Engineer: The target is a DUF2147 domain-containing protein from Hyphomicrobiales: MRVASATLVAVGILSSGGAWASPEKMTGTWSRGDGLAAVRINKCGAAICAVNTWVKDPSNGEKVGDRLVMNVSPKEDGKLSGTAFDPQRNLTYRIDISVADQSMKTRGCVLGGLLCKSVGWTKQ

The starting binder is a nanobody: QLQLVESGGGLVQAGGSMRLSCAASGSISGKIMGWHRQAPGKQRELVAAIAGGQAGYDDSVKGRFTISRDNTKNTVYLQMNSLKVEDTAVYYCARASADWMDVYYWGQGTQVTVSS

This is the structural model for those sequences.
Amino acid sequence: MRVASATLVAVGILSSGGAWASPEKMTGTWSRGDGLAAVRINKCGAAICAVNTWVKDPSNGEKVGDRLVMNVSPKEDGKLSGTAFDPQRNLTYRIDISVADQSMKTRGCVLGGLLCKSVGWTKQ
Amino acid sequence: QLQLVESGGGLVQAGGSMRLSCAASGSISGKIMGWHRQAPGKQRELVAAIAGGQAGYDDSVKGRFTISRDNTKNTVYLQMNSLKVEDTAVYYCARASADWMDVYYWGQGTQVTVSS
Repeated sequence: MRVASATLVAVGILSSGGAWASPEKMTGTWSRGDGLAAVRINKCGAAICAVNTWVKDPSNGEKVGDRLVMNVSPKEDGKLSGTAFDPQRNLTYRIDISVADQSMKTRGCVLGGLLCKSVGWTKQ
Repeated sequence: QLQLVESGGGLVQAGGSMRLSCAASGSISGKIMGWHRQAPGKQRELVAAIAGGQAGYDDSVKGRFTISRDNTKNTVYLQMNSLKVEDTAVYYCARASADWMDVYYWGQGTQVTVSS
């Protein structure tokens, strides 16, 4: 079974920068750093949802309308941390997010941190 | 091209143990290998993975299951101890891409049934 390519995956570690970690900065349309997808991020109830708005090759299982549901809060290091639920794959990730005005880095981990993926994003 | 063949499943009493094996037709050295399971009426879920020399587990099996591999035999193992009825599922061996989100190769699965 070729279950979907990851729609959203997180990338770690940002030092410096001093951006205030506010979930509201995530709102907007973001291009994924691999050039293969874009998402719109908005509040969805008490959570933050990312929804694919564009996918270069939908034959890989990722498609427009795929959704990621995030519950994140600011941490002392200036990052947002919490969980992300991928209903397409029935998977919950630990996620860390560094967000600035025009860029974002996300890092998602499963299995107690054994498997992690980091993704850069650029605001459209 | 890579084939993965699971074996070792069957019926076991709750509290018992079982060892699953996954024989690969080619090298697994340096690859992310994992075990997934699919219980009746549920979606397939990642249970355990081994990447390099490190192993990781879903919280529902941590402390009870152990993944290991023998690169010289191209075989991955899942030792399952203290089995619960909730562990009843078809277990699939998988080889994942470098970012683990895509699974390139699946086995056909082996049934594990835990009776009370």

How does it sit on the target?

Analyst: Every structure here, and every gain, loss or lack of change, is computed rather than measured. Numbering runs sequentially along each chain, without an antibody scheme. In the binder's CDR3 loop, W100 rests against target V110 and L115, M101 meets target Y93, and D99 forms a salt bridge with target K117. I32 in CDR1 also contacts target L115, while framework residues Q43 and L46 lie against target N90 and L111, respectively. Each variant is compared with its parent, the best design so far.

Engineer: What do the swaps I50F in CDR2 and A96L in CDR3 do?

Analyst: I50 grazes target L114, and A96 has no steady partner. Predicted affinity rises sharply, and this variant becomes the parent. F50 and L96 only brush target L114 and L115, respectively, but A51 now settles against L114, and W100 contacts target C116 and hydrogen-bonds to its backbone. D99 loses its packing against target K117 but keeps the salt bridge. The larger hydrophobic side chains may help indirectly, by positioning the loops.

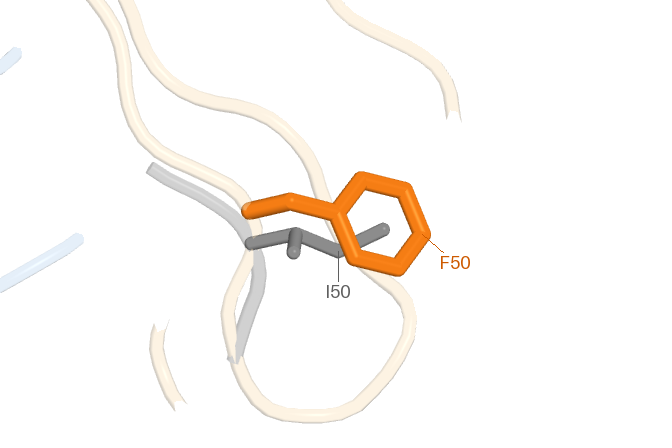
The I50F swap, with the old side chain gray and the new one orange; target residues, blue in close-ups, are too distant to appear here. The close-ups each come from a single predicted structure, whose polar contacts are dashed; a bond that most other predictions lack is treated as absent in the text.

Engineer: What about I32N, A49S, G56D and Y57M?

Analyst: I32 leans on target L115, while the other three, in CDR2, skim the target's L111 to L115 stretch. The modelled interface deteriorates severely. No reliable placement emerges, so there are no new contacts to read, but adding polar groups beside exposed leucines is a plausible cause.

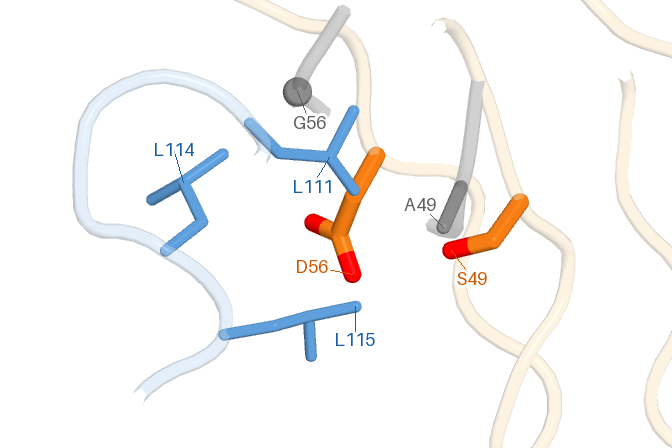
A49S and G56D beside target L111, L114 and L115.

Engineer: And A51Y, A55N, D58S and D99N together?

Analyst: A51 sits against target L114, A55 and D58 graze target L114 and L111, and D99 pairs with target K117. Predicted affinity falls steeply. Y51 meets target L115 instead, and N99 lies against K117 without the charge pairing. W100 gains target L91 and D102 bridges to target R89, but W100 loses its contact and hydrogen bond with target C116, which may outweigh those gains.

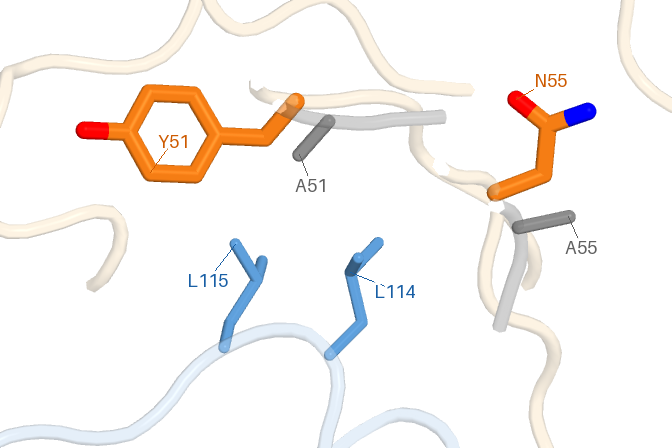
A51Y and A55N with target L114 and L115.

Engineer: How does D99N fare alongside Y104L?

Analyst: D99 holds that salt bridge to target K117, and Y104, also in CDR3, has no lasting contact. The modelled interface improves, and both swaps carry forward. Neither new residue steadily touches the target. Instead, M101 gains target L91 and D102 forms a salt bridge with target R89, while W100 loses target Y93. CDR3 seems to settle differently, though neither swap can be credited alone.

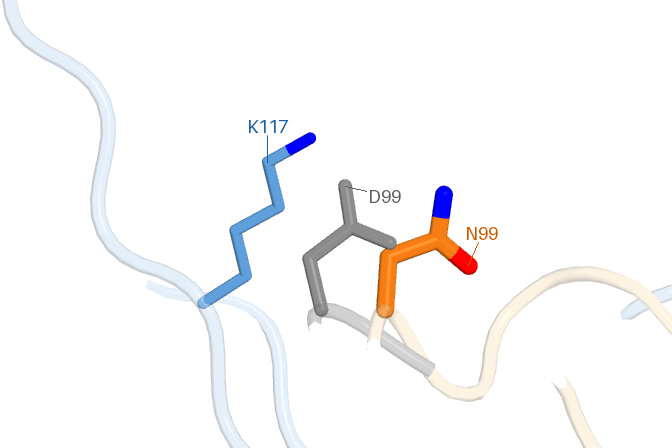
D99N near target K117.

Engineer: Suppose that parent takes A49K, G56D, W100Y and D102L.

Analyst: A49 and G56 lightly touch the target's leucines. W100 lies against target V110, L115 and C116, with its hydrogen bond to the C116 backbone, and D102 pairs with target R89. The combination is predicted to be very damaging, and the binder's position becomes uncertain. It probably suffers from placing charges near leucines while disturbing both CDR3 attachments.

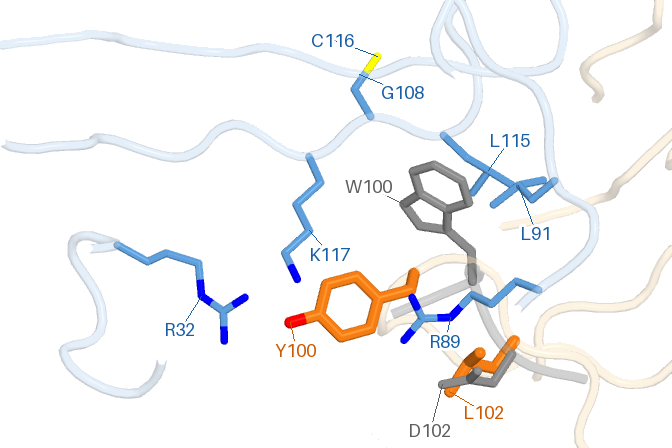
W100Y and D102L laid onto the parent's pose, with target residues including R89, L115 and C116.

Engineer: What happens with W100G and M101F?

Analyst: W100 covers the target patch around L115, and M101 contacts target R89, L91 and Y93. There is a large fall in predicted affinity. The binder shifts, G100 only brushes L115, and F101 spreads over target Y93, V110, L115, C116 and K117. Phenylalanine appears to fill the tryptophan's place, but it leaves part of the methionine's site empty.

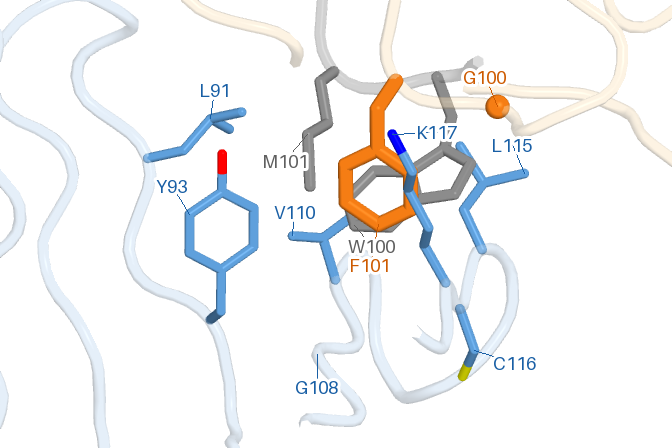
W100G and M101F amid target Y93, V110, L115, C116 and K117.

Engineer: How about Y57F with W100L?

Analyst: Y57 skims target L111 and G112, and W100 has its usual hold on target V110, L115 and C116. The modelled interface deteriorates greatly. In a shifted pose, F57 keeps its light contacts, but L100 retains only L115 and C116, without the hydrogen bond, and M101 loses target R89. Hydrophobicity alone seems a poor substitute for tryptophan's broad ring.

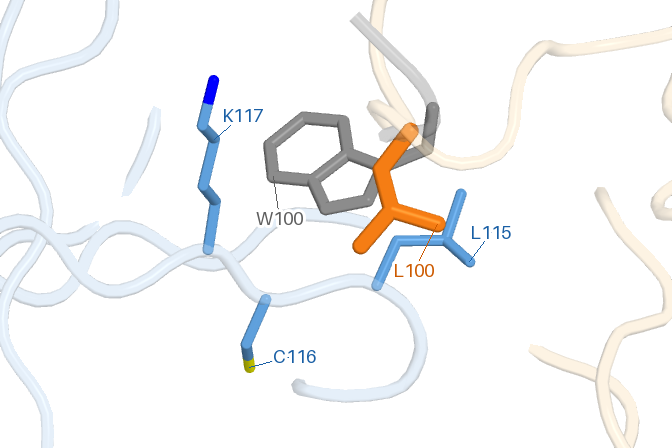
W100L by target L115, C116 and K117, with the parent laid onto the new pose.

Engineer: Take G52N, A55S, Y57A and M101G.

Analyst: G52 has no steady partner, A55 and Y57 graze the target's leucine stretch, and M101 lies across target R89, L91 and Y93. Predicted affinity falls a long way. G101 makes just a backbone hydrogen bond to R89. Although N99 and W100 gain target K117, W100 loses its hydrogen bond to target C116, and framework Q43 and R44 let go of target N90. Removing the methionine may loosen this whole side, though the other swaps could contribute.

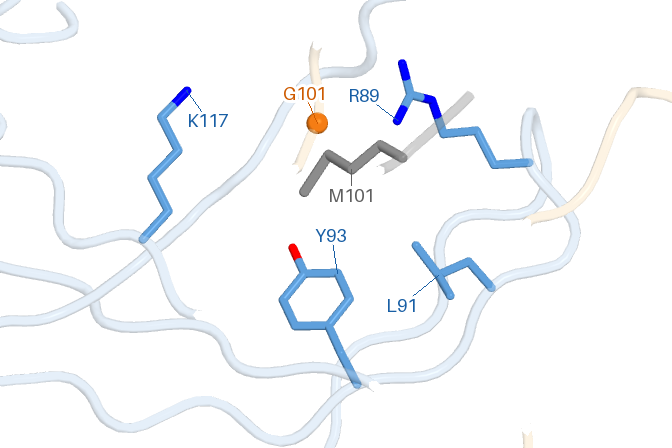
M101G with target R89, L91, Y93 and K117.

Engineer: What comes of G56W and M101D?

Analyst: G56 sits lightly by target L111 and L114, and M101 against target R89, L91 and Y93. This pair is predicted to be highly damaging, leaving no dependable pose. Tryptophan may crowd the leucines, and aspartate, despite the nearby arginine, cannot supply methionine's nonpolar surface.

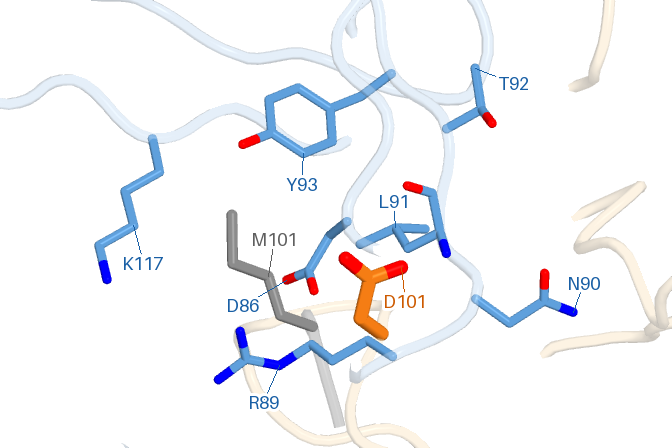
M101D laid onto the parent's pose, near target D86, R89, L91 and Y93.

Engineer: And A51K, W100G, M101F and D102E?

Analyst: In this parent, A51 just reaches target L114 and L115, W100 and M101 cover their patches around target L115 and Y93, and D102 bridges to target R89. Predicted affinity falls, though less than with W100G and M101F alone. K51 lies against L114, and F101 again takes over the tryptophan's site. E102 keeps the charge but has no steady partner, and the framework contacts with target N90 disappear. The lysine may soften the loss, but its effect is not separated from that of E102.

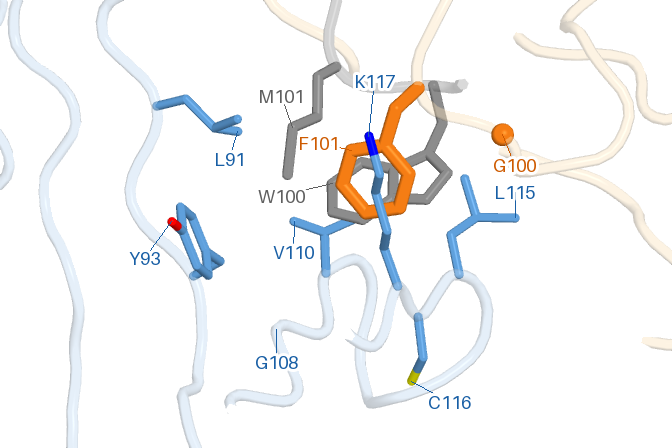
W100G and M101F with target residues including V110, L115, C116 and K117.

Engineer: What does G56W do with W100T?

Analyst: G56 borders target L111 and L114, while W100 spans target V110, L115 and C116. The modelled interface deteriorates badly, and the binder cannot be placed with confidence. Threonine is probably too small for that span, and bulk at position 56 may compound the problem.

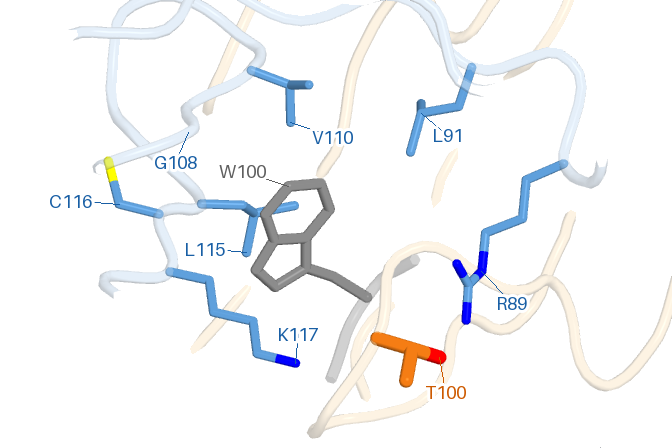
W100T laid onto the parent's pose, by target V110, L115 and C116.

Engineer: How do A51N and W100R compare with the parent?

Analyst: A51 brushes target L114 and L115, and W100 both contacts and hydrogen-bonds to the target at C116. Predicted affinity falls heavily, with no trustworthy arrangement to inspect. Arginine is large and can donate hydrogen bonds, but its charge likely suits neither the hydrophobic patch nor the neighbouring target K117.

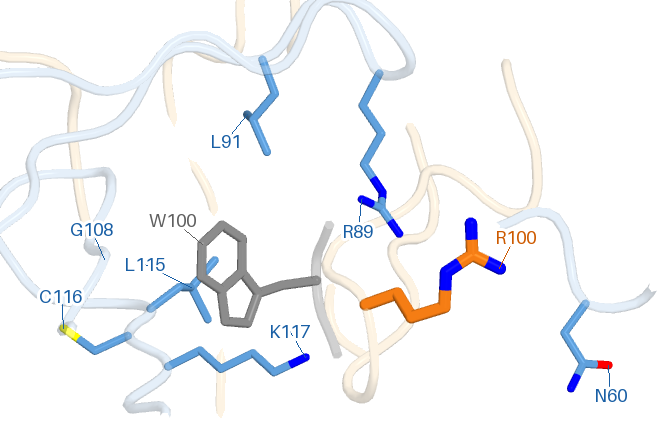
W100R laid onto the parent's pose, near target L115, C116 and K117.

Engineer: What if G56F is paired with M101Q?

Analyst: G56 makes glancing contact with target L111 and L114, and M101 rests against target R89, L91 and Y93. The modelled interface deteriorates drastically, and the binder finds no well-defined position. Glutamine has about methionine's length, but its polar tip may suit L91 and Y93 poorly, and the phenylalanine ring may lack room where glycine sits.

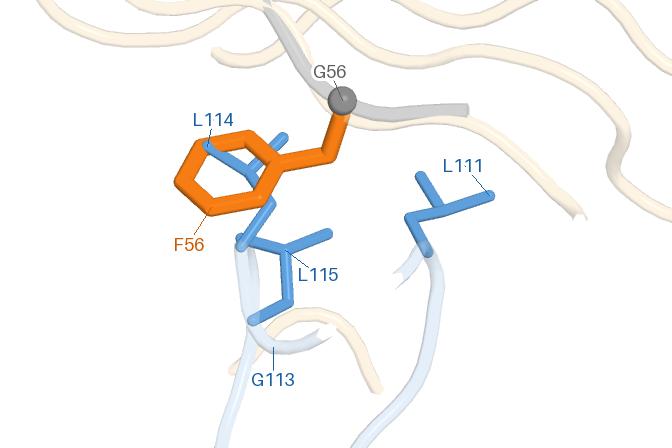
G56F laid onto the parent's pose, beside target L111, G113, L114 and L115.

Engineer: Consider A49F and W100L.

Analyst: A49 lightly meets target L111, L114 and L115, and W100 shares L115 while reaching target V110 and C116. Together the swaps are predicted to be severely damaging, and the pose is unresolved. Leucine offers less surface than tryptophan, and phenylalanine may not fit where alanine does.

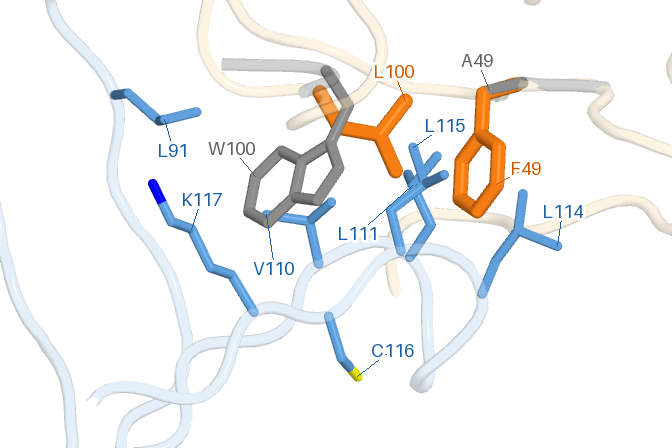
A49F and W100L laid onto the parent's pose, with target residues including V110, L111, L114, L115 and C116.

Engineer: What about D58V and W100V?

Analyst: D58 grazes target L111, and W100 rests on target V110, L115 and C116. The modelled interface deteriorates sharply. V58 only skims target L91 and L111, while V100 contacts target L115 and K117 without the hydrogen bond. M101 loses L91, and Q43 and R44 lose target N90. The spread of losses suggests that the tryptophan also helps seat the rest of the binder.

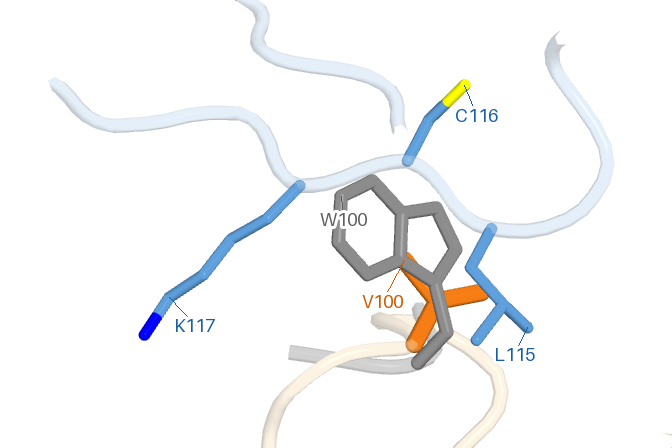
W100V by target L115, C116 and K117, with the parent laid onto the new pose.

Engineer: And A55L with G56L, both in CDR2?

Analyst: Both old residues brush target L114, and G56 also reaches target L111. Predicted affinity falls steeply, and no clear binding position remains, even with CDR3 unchanged. Leucine matches the patch chemically, so the likelier trouble is lack of room or a loop shape that depends on glycine.

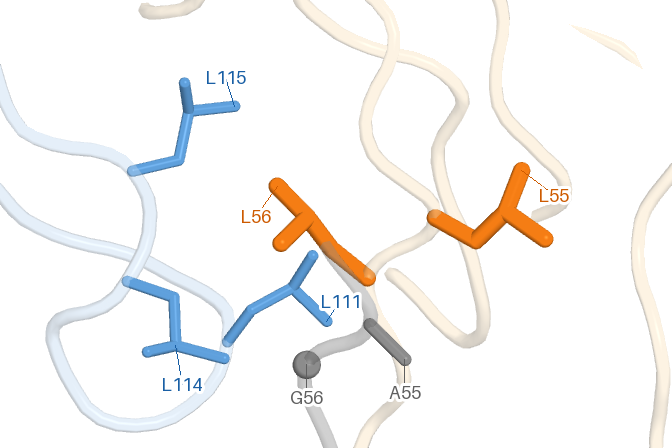
A55L and G56L beside target L111, L114 and L115.

Engineer: What is the effect of Y57L and D58N?

Analyst: Y57 and D58 make slight contact with target L111, and Y57 also with target G112. The pair is predicted to be strongly damaging, with the binder's placement in doubt. Such light contacts do not explain so large a loss; these residues may support the binder's own structure.

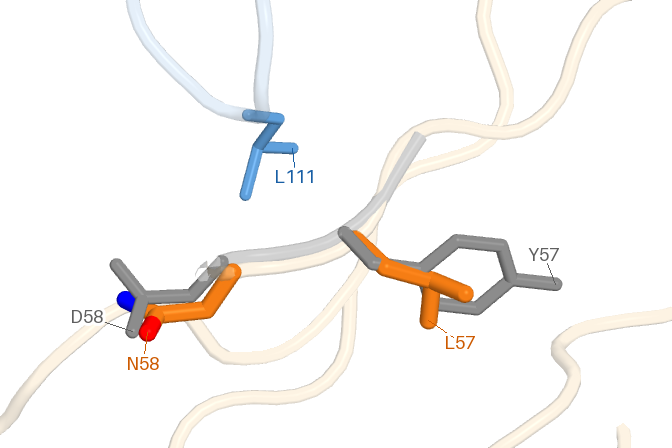
Y57L and D58N laid onto the parent's pose, near target L111.

Engineer: How about K31R, A51K, A55G and N99D?

Analyst: K31 in CDR1 and N99 have no steady partners, A51 grazes target L114 and L115, and A55 skims L114. Predicted affinity rises, making this the new parent. K51 lies against both leucines, plausibly through the nonpolar stem of its side chain, and D99 restores the salt bridge to target K117. R31 makes no lasting contact, and G55 still brushes L114. L46 gains target L91 as M101 loses it, and W100 regains target Y93. The added packing and charge pairing could both help, but no swap is isolated.

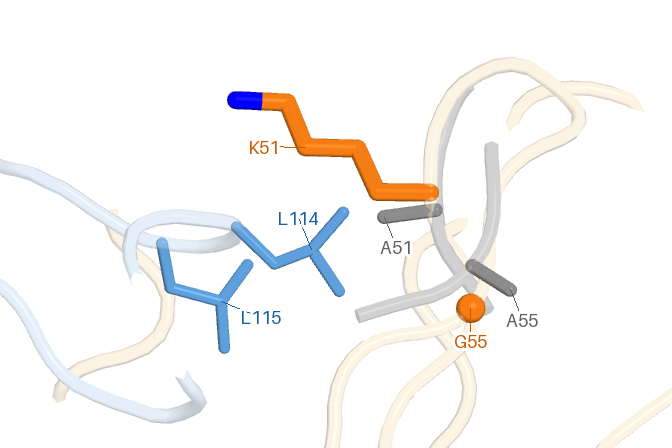
A51K and A55G with target L114 and L115.

Engineer: From there, what do G55N and D99N do?

Analyst: G55 lightly touches target L114, and D99 pairs with target K117. The modelled interface deteriorates, so the parent stays. N55 keeps the light contact, while N99 merely grazes target S5. Target L91 passes from L46 back to M101, and W100 loses target Y93. The missing salt bridge may matter here, but D99N is also part of an earlier improvement, so its effect may depend on context, or N55 may be responsible.

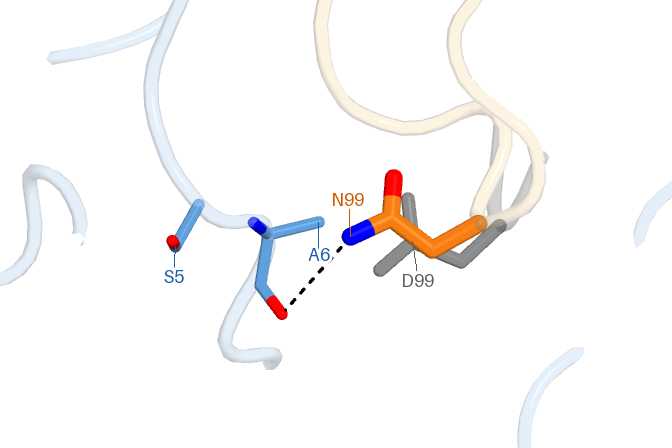
D99N near target S5 and A6, with the parent laid onto the new pose.

Engineer: Which design comes out best overall?

Analyst: The one carrying K31R, I50F, A51K, A55G, A96L and Y104L, with D99 as at the start. Its predicted affinity is far above the starting design's, and its interface is modelled with confidence: QLQLVESGGGLVQAGGSMRLSCAASGSISGRIMGWHRQAPGKQRELVAAFKGGQGGYDDSVKGRFTISRDNTKNTVYLQMNSLKVEDTAVYYCARLSADWMDVLYWGQGTQVTVSS

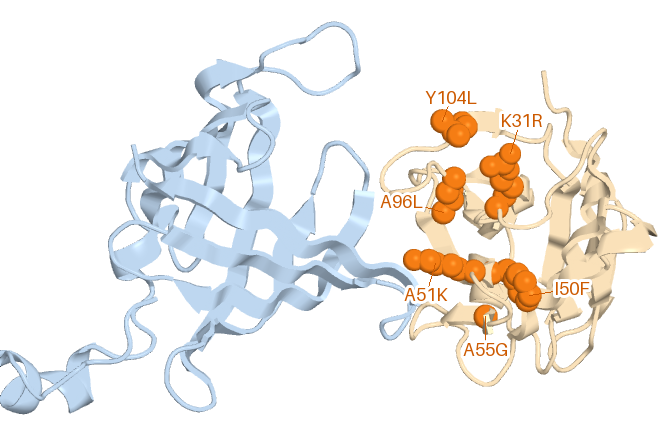
The whole final complex, with the target pale blue, the binder pale orange and side chains that differ from the start as orange spheres.

Engineer: So what does this target want from a binder?

Analyst: The predictions favor a hydrophobic centre with polar attachments around it. Tryptophan at binder position 100 covers target Y93, V110, L115, C116 and K117 and hydrogen-bonds to the C116 backbone. Flexible M101 fits against target R89 and Y93. On either side, D99 and D102 pair with target K117 and R89, although the case for D99 is mixed. I32, L46 and the long side chain of K51 cover the target's leucines, F50 and L96 may support the loops, and Q43 and R44 hold target N90.

The predictions also favor keeping A49 small, G56 as glycine and Y57 and D58 in place. Since the swaps come in groups, these preferences are inferred from patterns. The changes to avoid are replacing W100 or M101 and putting bulk or charge at binder positions 49 and 56.